# Antibody variants against an XRE family transcriptional regulator

The target is an XRE family transcriptional regulator from Bacillota.

Target sequence: MKTSDMIKELCNKKNISVSELARRIGQTPQNFGKKLKRDTVTLEELKLIADVMEVTFEQSFIFPDGEQIKTSNE

Starting Fv, each chain numbered sequentially: VH: QVQLVQSGAEVKKPGASVKVSCKASGYTFTSYFIHWVRQAPGQGLEWMGWIMIINGNTNYAQKVQGRVTMTADTSTSTAYMDLRSLRSDDTAVYYCARAINLSRPGVWGQGTTVTVSS VL: DIVMTQTPLSLSVTPGQPASISCKSSQSLEDEDGNQYLYWYLQKPGQPPQLLIYEASNRFSGVPDRFSGSGSGTDFTLKISRVEAEDVGIYYCMQGLQSPNTFGQGTKVEIK

In silico complex, binder last:
Amino acid sequence: MKTSDMIKELCNKKNISVSELARRIGQTPQNFGKKLKRDTVTLEELKLIADVMEVTFEQSFIFPDGEQIKTSNE
Amino acid sequence: QVQLVQSGAEVKKPGASVKVSCKASGYTFTSYFIHWVRQAPGQGLEWMGWIMIINGNTNYAQKVQGRVTMTADTSTSTAYMDLRSLRSDDTAVYYCARAINLSRPGVWGQGTTVTVSS
Amino acid sequence: DIVMTQTPLSLSVTPGQPASISCKSSQSLEDEDGNQYLYWYLQKPGQPPQLLIYEASNRFSGVPDRFSGSGSGTDFTLKISRVEAEDVGIYYCMQGLQSPNTFGQGTKVEIK
């Protein structure tokens, strides 16, 4: 699942349009739409999206023994 | 409920700086933008810029670019607008306003009169 | 910058009669979803502006239903079905589609 697909599904579940999400994170809908199409949304932007949408975003590397190196917006 | 309370009136000389405060209460301060709008005597409204409180990102009107700095202190729920190199045509009432996004000031502070005279 | 033009600049209205204010933008305020980024504010004497209408036609919380907004694209209208004494002040339209946000020059509404 692409990052852009995850963001679109989040918008759908929160009943907020992609255009409104863009404006809430301080971006124009056109600029944000380009980022979604090009799959260039940054980790900082994902954390901001999570904060604005009141959800948790996590990203991790998981070692074979189960040890993790992770980051989140919390 | 939701309130924005601004600092008191200021009288300044040309070339000085002014820093207007805007204390927010009754809502989650970091979830909103703060816009700044000014109104010269007998004139209409002029948008100056916004700050996105959660990350400190700003956007300034070109006319004040280079002279204005908008900041926030999340520990005190206070936004600040610092305008430098004041000129007589900066005489205005300065308003802060809360917005959910970059487009929509909704709740406004009471205004701060700044007078720039020699 | 998007230029916002209001007409008239001044209205004198008998209490209980309707009032209508026009706002024209130099370019469309419609986004891809059909939303209109046009806002109406009232500034009563000695007070900060207050939001009346957002996104062209939606009344803000606590705004009486005698206020209504309409229009799309570049042409927008604020109507007051029956003007009351507390409605006096200066009305501004604002666009929120592009930075910088820009206001119309204002329409002063007075009671005859």

All structures and binding changes described here are computed predictions, not experimental observations.

## 1. Heavy 33 and 103

The heavy chain takes F to H at position 33 and S to W at position 103, and the predicted effect is negative. Neither this variant nor its parent, the starting design, docks reliably, so contacts cannot tell us why.

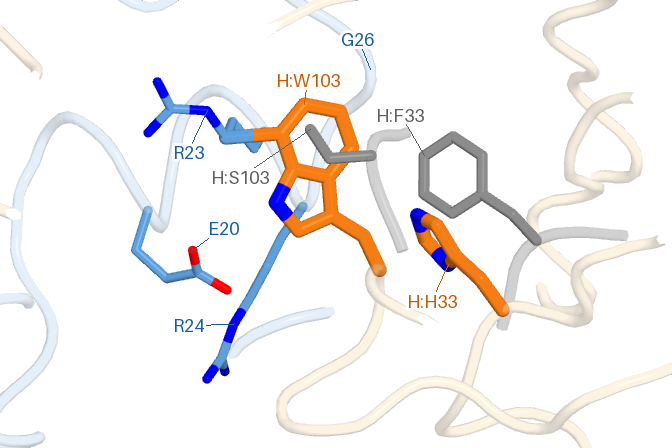
Heavy F to H at position 33 and S to W at position 103, old side chains gray and new orange, with target E20, R23, R24 and G26 in blue. In every panel, a dashed line is a polar contact in that particular model; the discussion ignores those that don't recur across predictions.

## 2. Heavy 52 and 103

Heavy M to W at position 52, with S to Y at position 103, gives a poorer predicted binder. Both mutations add aromatic bulk, in CDR-H2 and CDR-H3, without settling the antibody on the target.

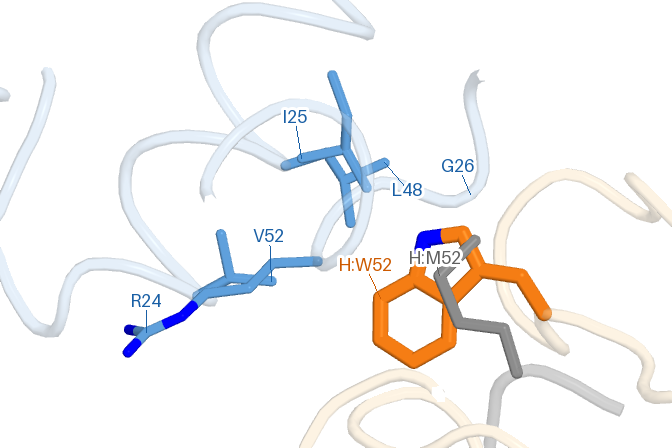
Heavy M to W at position 52, with target I25, L48 and V52.

## 3. Light 37

Light Y to E at position 37 comes out behind in the prediction. A carboxylate replaces a ring in CDR-L1, but the placement is too uncertain to identify its partners.

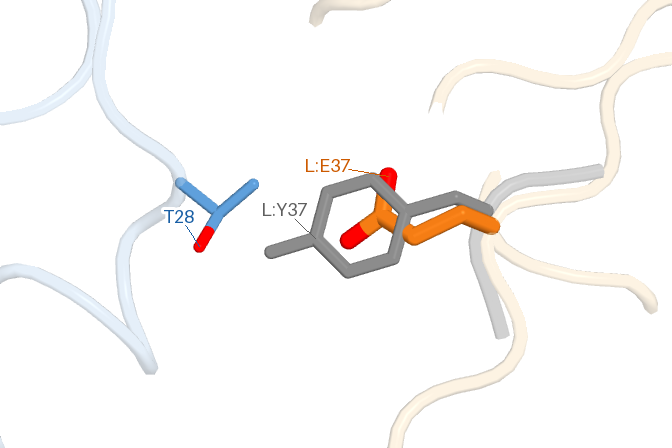
Light Y to E at position 37, with target T28 and the old binder overlaid on the new pose.

## 4. Heavy 50

With heavy W to L at position 50, the antibody is expected to be a weaker binder. CDR-H2 gives up a broad aromatic face, which might cost packing, though neither structure is dependable enough to show it.

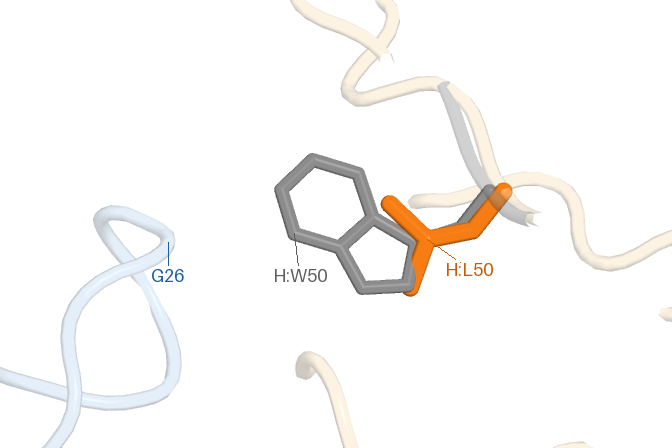
Heavy W to L at position 50, with target G26.

## 5. Heavy 102 and light 37

Combining heavy L to H at position 102 with light Y to S at position 37 makes binding less likely, by the model. Both sites lose hydrophobic surface, but the docking remains unresolved and neither can be singled out.

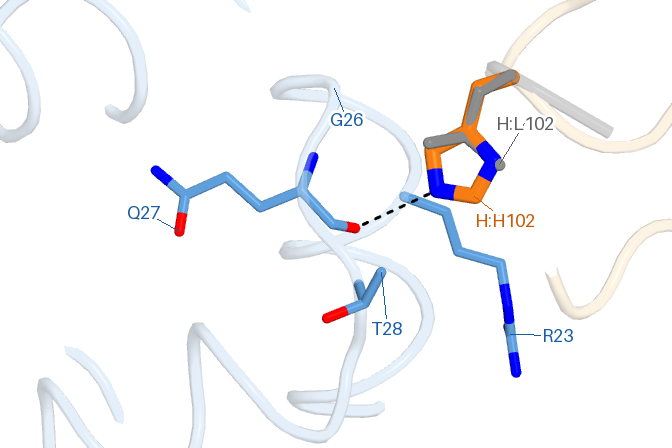
Heavy L to H at position 102, with target R23, G26, Q27 and T28.

## 6. Heavy 100 and 101

Heavy I to W at position 100 and N to Y at position 101 together have a negative predicted effect. Adjacent aromatics in CDR-H3 bring no trustworthy contacts to interpret.

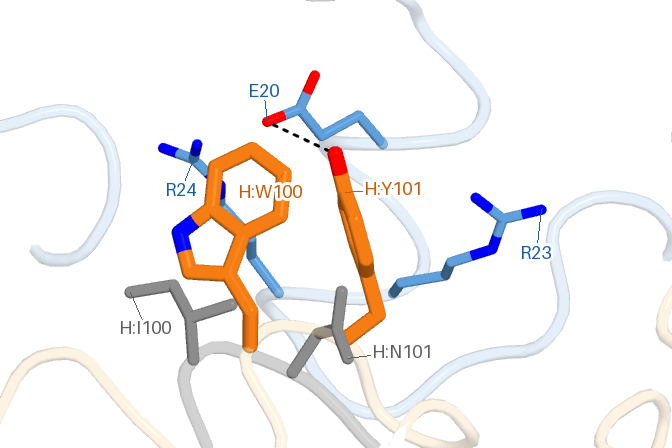
Heavy I to W at position 100 and N to Y at position 101, with target E20, R23 and R24.

## 7. Heavy 52 and 103

The variant carrying heavy M to L at position 52 and S to A at position 103 is a poorer predicted binder. These conservative changes leave the orientation uncertain and the loss unexplained. The starting design is still the parent.

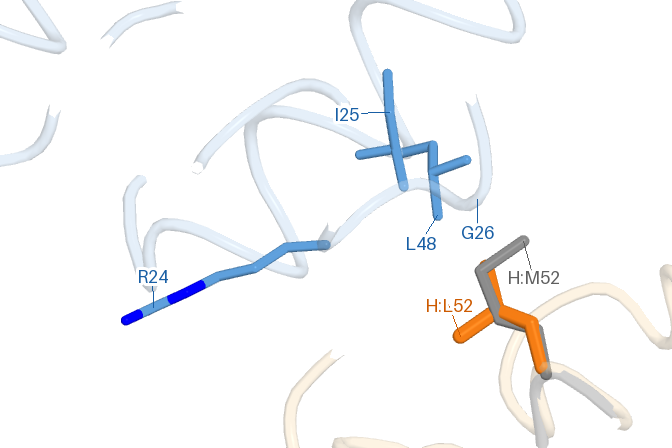
Heavy M to L at position 52, with target I25 and L48.

## 8. Heavy 102 and light 32

Heavy L to T at position 102, paired with light E to P at position 32, comes out ahead in the prediction. The complex now has a credible geometry. Heavy T102 forms a main-chain hydrogen bond with the backbone of target R23 and lies against target G26, while light P32 rests on target P29.

The smaller threonine may let the backbones approach, and proline may stiffen CDR-L1 while offering a nonpolar ring. Their contributions cannot be separated, and both pass into the new parent.

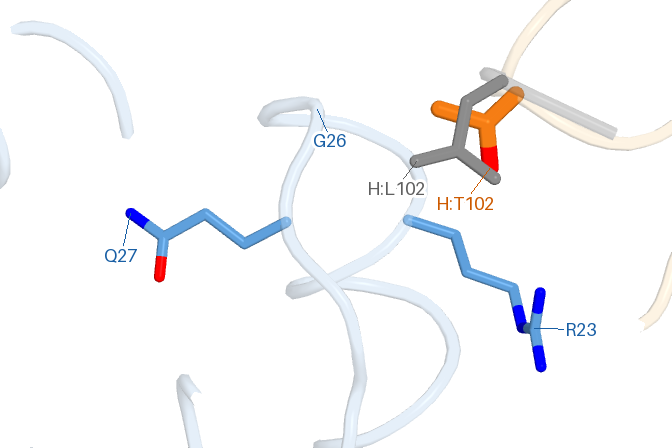
Heavy L to T at position 102, with target R23, G26 and Q27.

## 9. Light 31

Light D to K at position 31 is expected to give a much weaker binder. The parent's aspartate only grazes target S19 and R23, yet with lysine the model loses its defined pose. Placing a positive charge near that arginine plausibly turns attraction into repulsion, which needs no close packing.

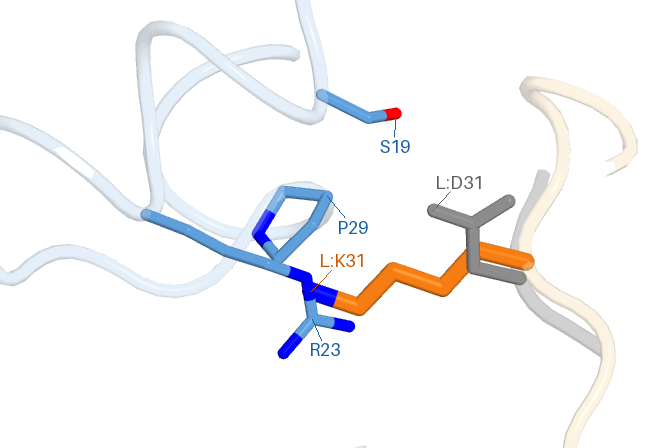
Light D to K at position 31, overlaid on the parent's pose, with target S19, R23 and P29.

## 10. Light 37

For light Y to V at position 37, the predicted effect is strongly positive. Tyrosine lies against target R23 and hydrogen-bonds to it, whereas valine hardly reaches it. That arginine also loses hydrogen bonds to heavy S103 and the backbones of light G96 and L97, but gains a salt bridge with light E55. Meanwhile, light D31 settles against target S19, and light N35 hydrogen-bonds to target S17.

Removing the ring seems to let the interface reorganize around the arginine. Size may not be everything, since glutamate and serine here brought no gain, albeit in an earlier parent and, for serine, alongside another mutation. Valine is carried forward.

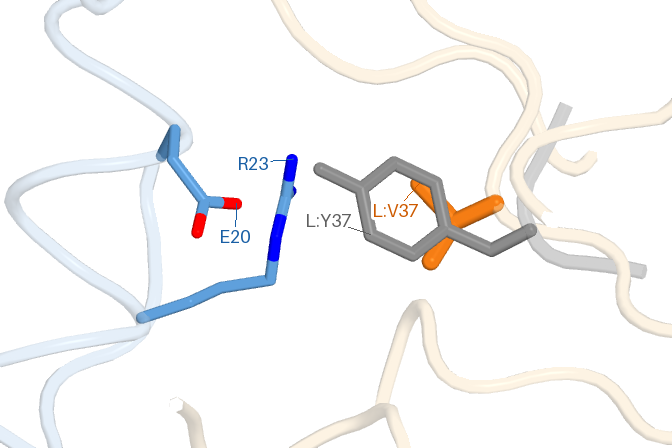
Light Y to V at position 37, with target E20 and R23.

## 11. Heavy 100 and light 33

With heavy I to V at position 100 and light D to N at position 33, the variant is less likely to bind, by the model. Heavy I100 packs against target R24, while the shorter valine only brushes target E20 and R24. Light N33 preserves the aspartate's packing against target S17 and S19 and its hydrogen bonds to the latter. Lost heavy-chain packing is the visible difference, but the missing charge could also matter.

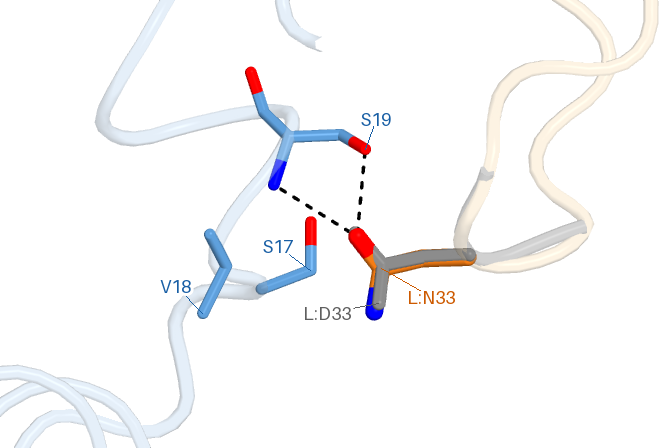
Light D to N at position 33, with target S17, V18 and S19.

## 12. Heavy 105 and light 97

Heavy P to M at position 105 plus light L to F at position 97 yields a better predicted binder. Neither residue at heavy 105 engages the target consistently. Light F97 just reaches target Q30, where leucine had no persistent contact, and light V37 now packs against target R23. The direct contacts explain little, so the benefit may come from loop adjustment. Both mutations join the parent.

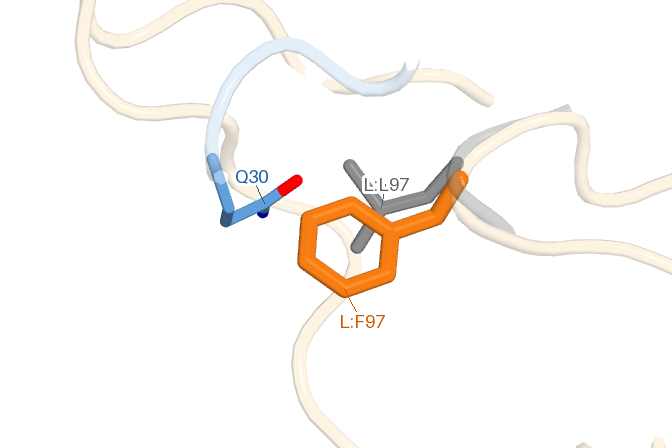
Light L to F at position 97, with target Q30.

## 13. Light 35 and 97

Light N to F at position 35 and F to Y at position 97 leave the prediction about level. Light 35 trades its hydrogen bond to target S17 for packing, while light Y97 gains a hydrogen bond to target Q30. The changes may cancel, or each may matter little. The parent stays.

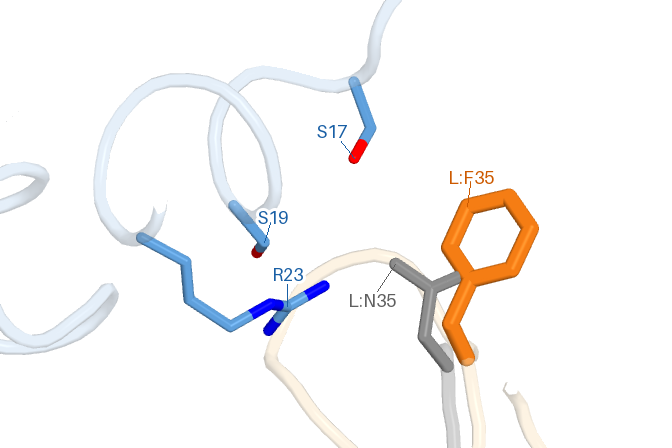
Light N to F at position 35, with target S17, S19 and R23.

## 14. Heavy 52 and light 31

Heavy M to E at position 52, together with light D to Q at position 31, falls far behind in the prediction. In the parent, heavy M52 sits on target I25 and L48, and light D31 contacts target S19 and salt-bridges target R23. The variant cannot be placed reliably. Introducing charge at a hydrophobic patch and neutralizing a salt-bridge partner are both plausible causes.

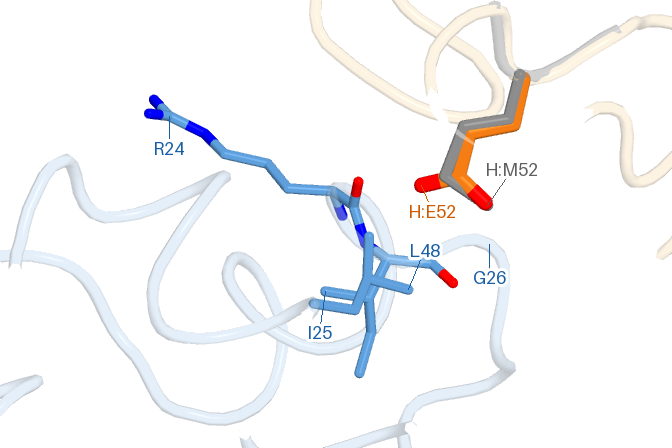
Heavy M to E at position 52, overlaid on the parent's pose, with target I25 and L48.

## 15. Light 97

The predicted effect of light F to H at position 97 is roughly neutral. Either ring only skims target Q30, suggesting a peripheral site that tolerates some polarity. The parent keeps phenylalanine.

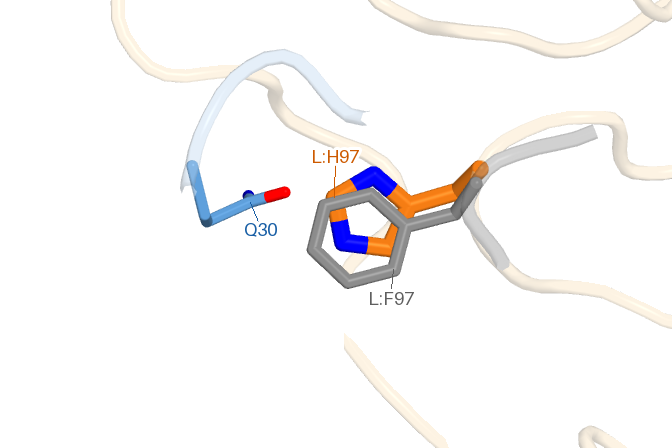
Light F to H at position 97, with target Q30.

## 16. Heavy 101 and light 31

Heavy N to L at position 101 and light D to M at position 31 produce a far poorer predicted binder. The parent's heavy N101 hydrogen-bonds to target E20 and lies along target R23 and R24, while light D31 pairs with target R23. The variant has no convincing pose. Nonpolar replacements can supply neither the hydrogen bond nor the salt bridge, and either loss could be responsible.

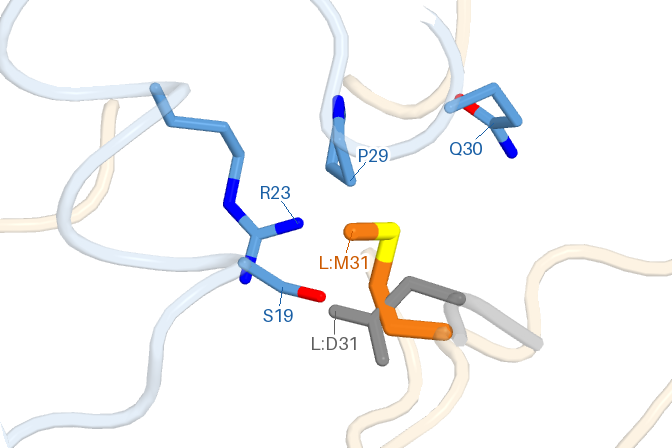
Light D to M at position 31, overlaid on the parent's pose, with target S19, R23, P29 and Q30.

## What the target wants

Variant 12 is the best overall, expected to be a much stronger binder than the start, with a confidently modelled interface. Its new residues are heavy T102 and M105 and light P32, V37 and F97.

Final sequence: VH: QVQLVQSGAEVKKPGASVKVSCKASGYTFTSYFIHWVRQAPGQGLEWMGWIMIINGNTNYAQKVQGRVTMTADTSTSTAYMDLRSLRSDDTAVYYCARAINTSRMGVWGQGTTVTVSS VL: DIVMTQTPLSLSVTPGQPASISCKSSQSLEDPDGNQVLYWYLQKPGQPPQLLIYEASNRFSGVPDRFSGSGSGTDFTLKISRVEAEDVGIYYCMQGFQSPNTFGQGTKVEIK

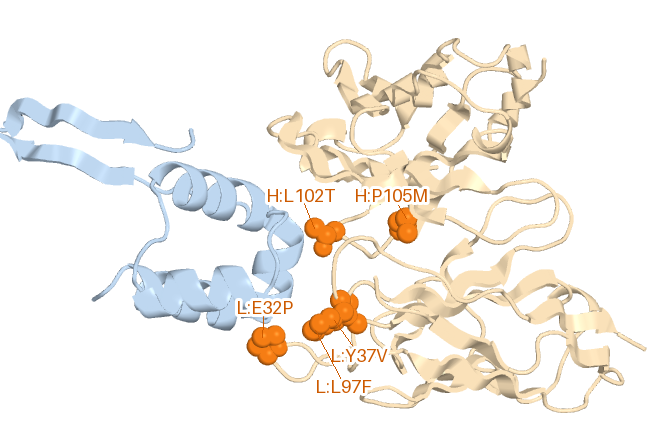
The final complex, target pale blue and binder pale orange, with side chains that differ from the start as orange spheres.

The predictions favor an interface organized around target R23, with acidic partners at light 31 and 55 and a compact valine at light 37. They also favor heavy T102, which meets that arginine's backbone, paired with light P32 against target P29.

Around this center, the preferred model uses polar side chains at light 33 and 35 for target S19 and S17, and at heavy 101 for target E20. Hydrophobic heavy-chain residues supply the packing: I100 on target R24, F33 on target R24 and G26, W50 on target G26, M52 on target I25 and L48, and I54 on target D51. Light 97 accepts several rings.

By the model, the clearest things to avoid are lysine at light 31 and tyrosine at light 37. Neutralizing light 31 or 33, shortening heavy 100, making heavy 101 nonpolar and replacing heavy M52 also look unfavorable, though that evidence comes only from paired mutations.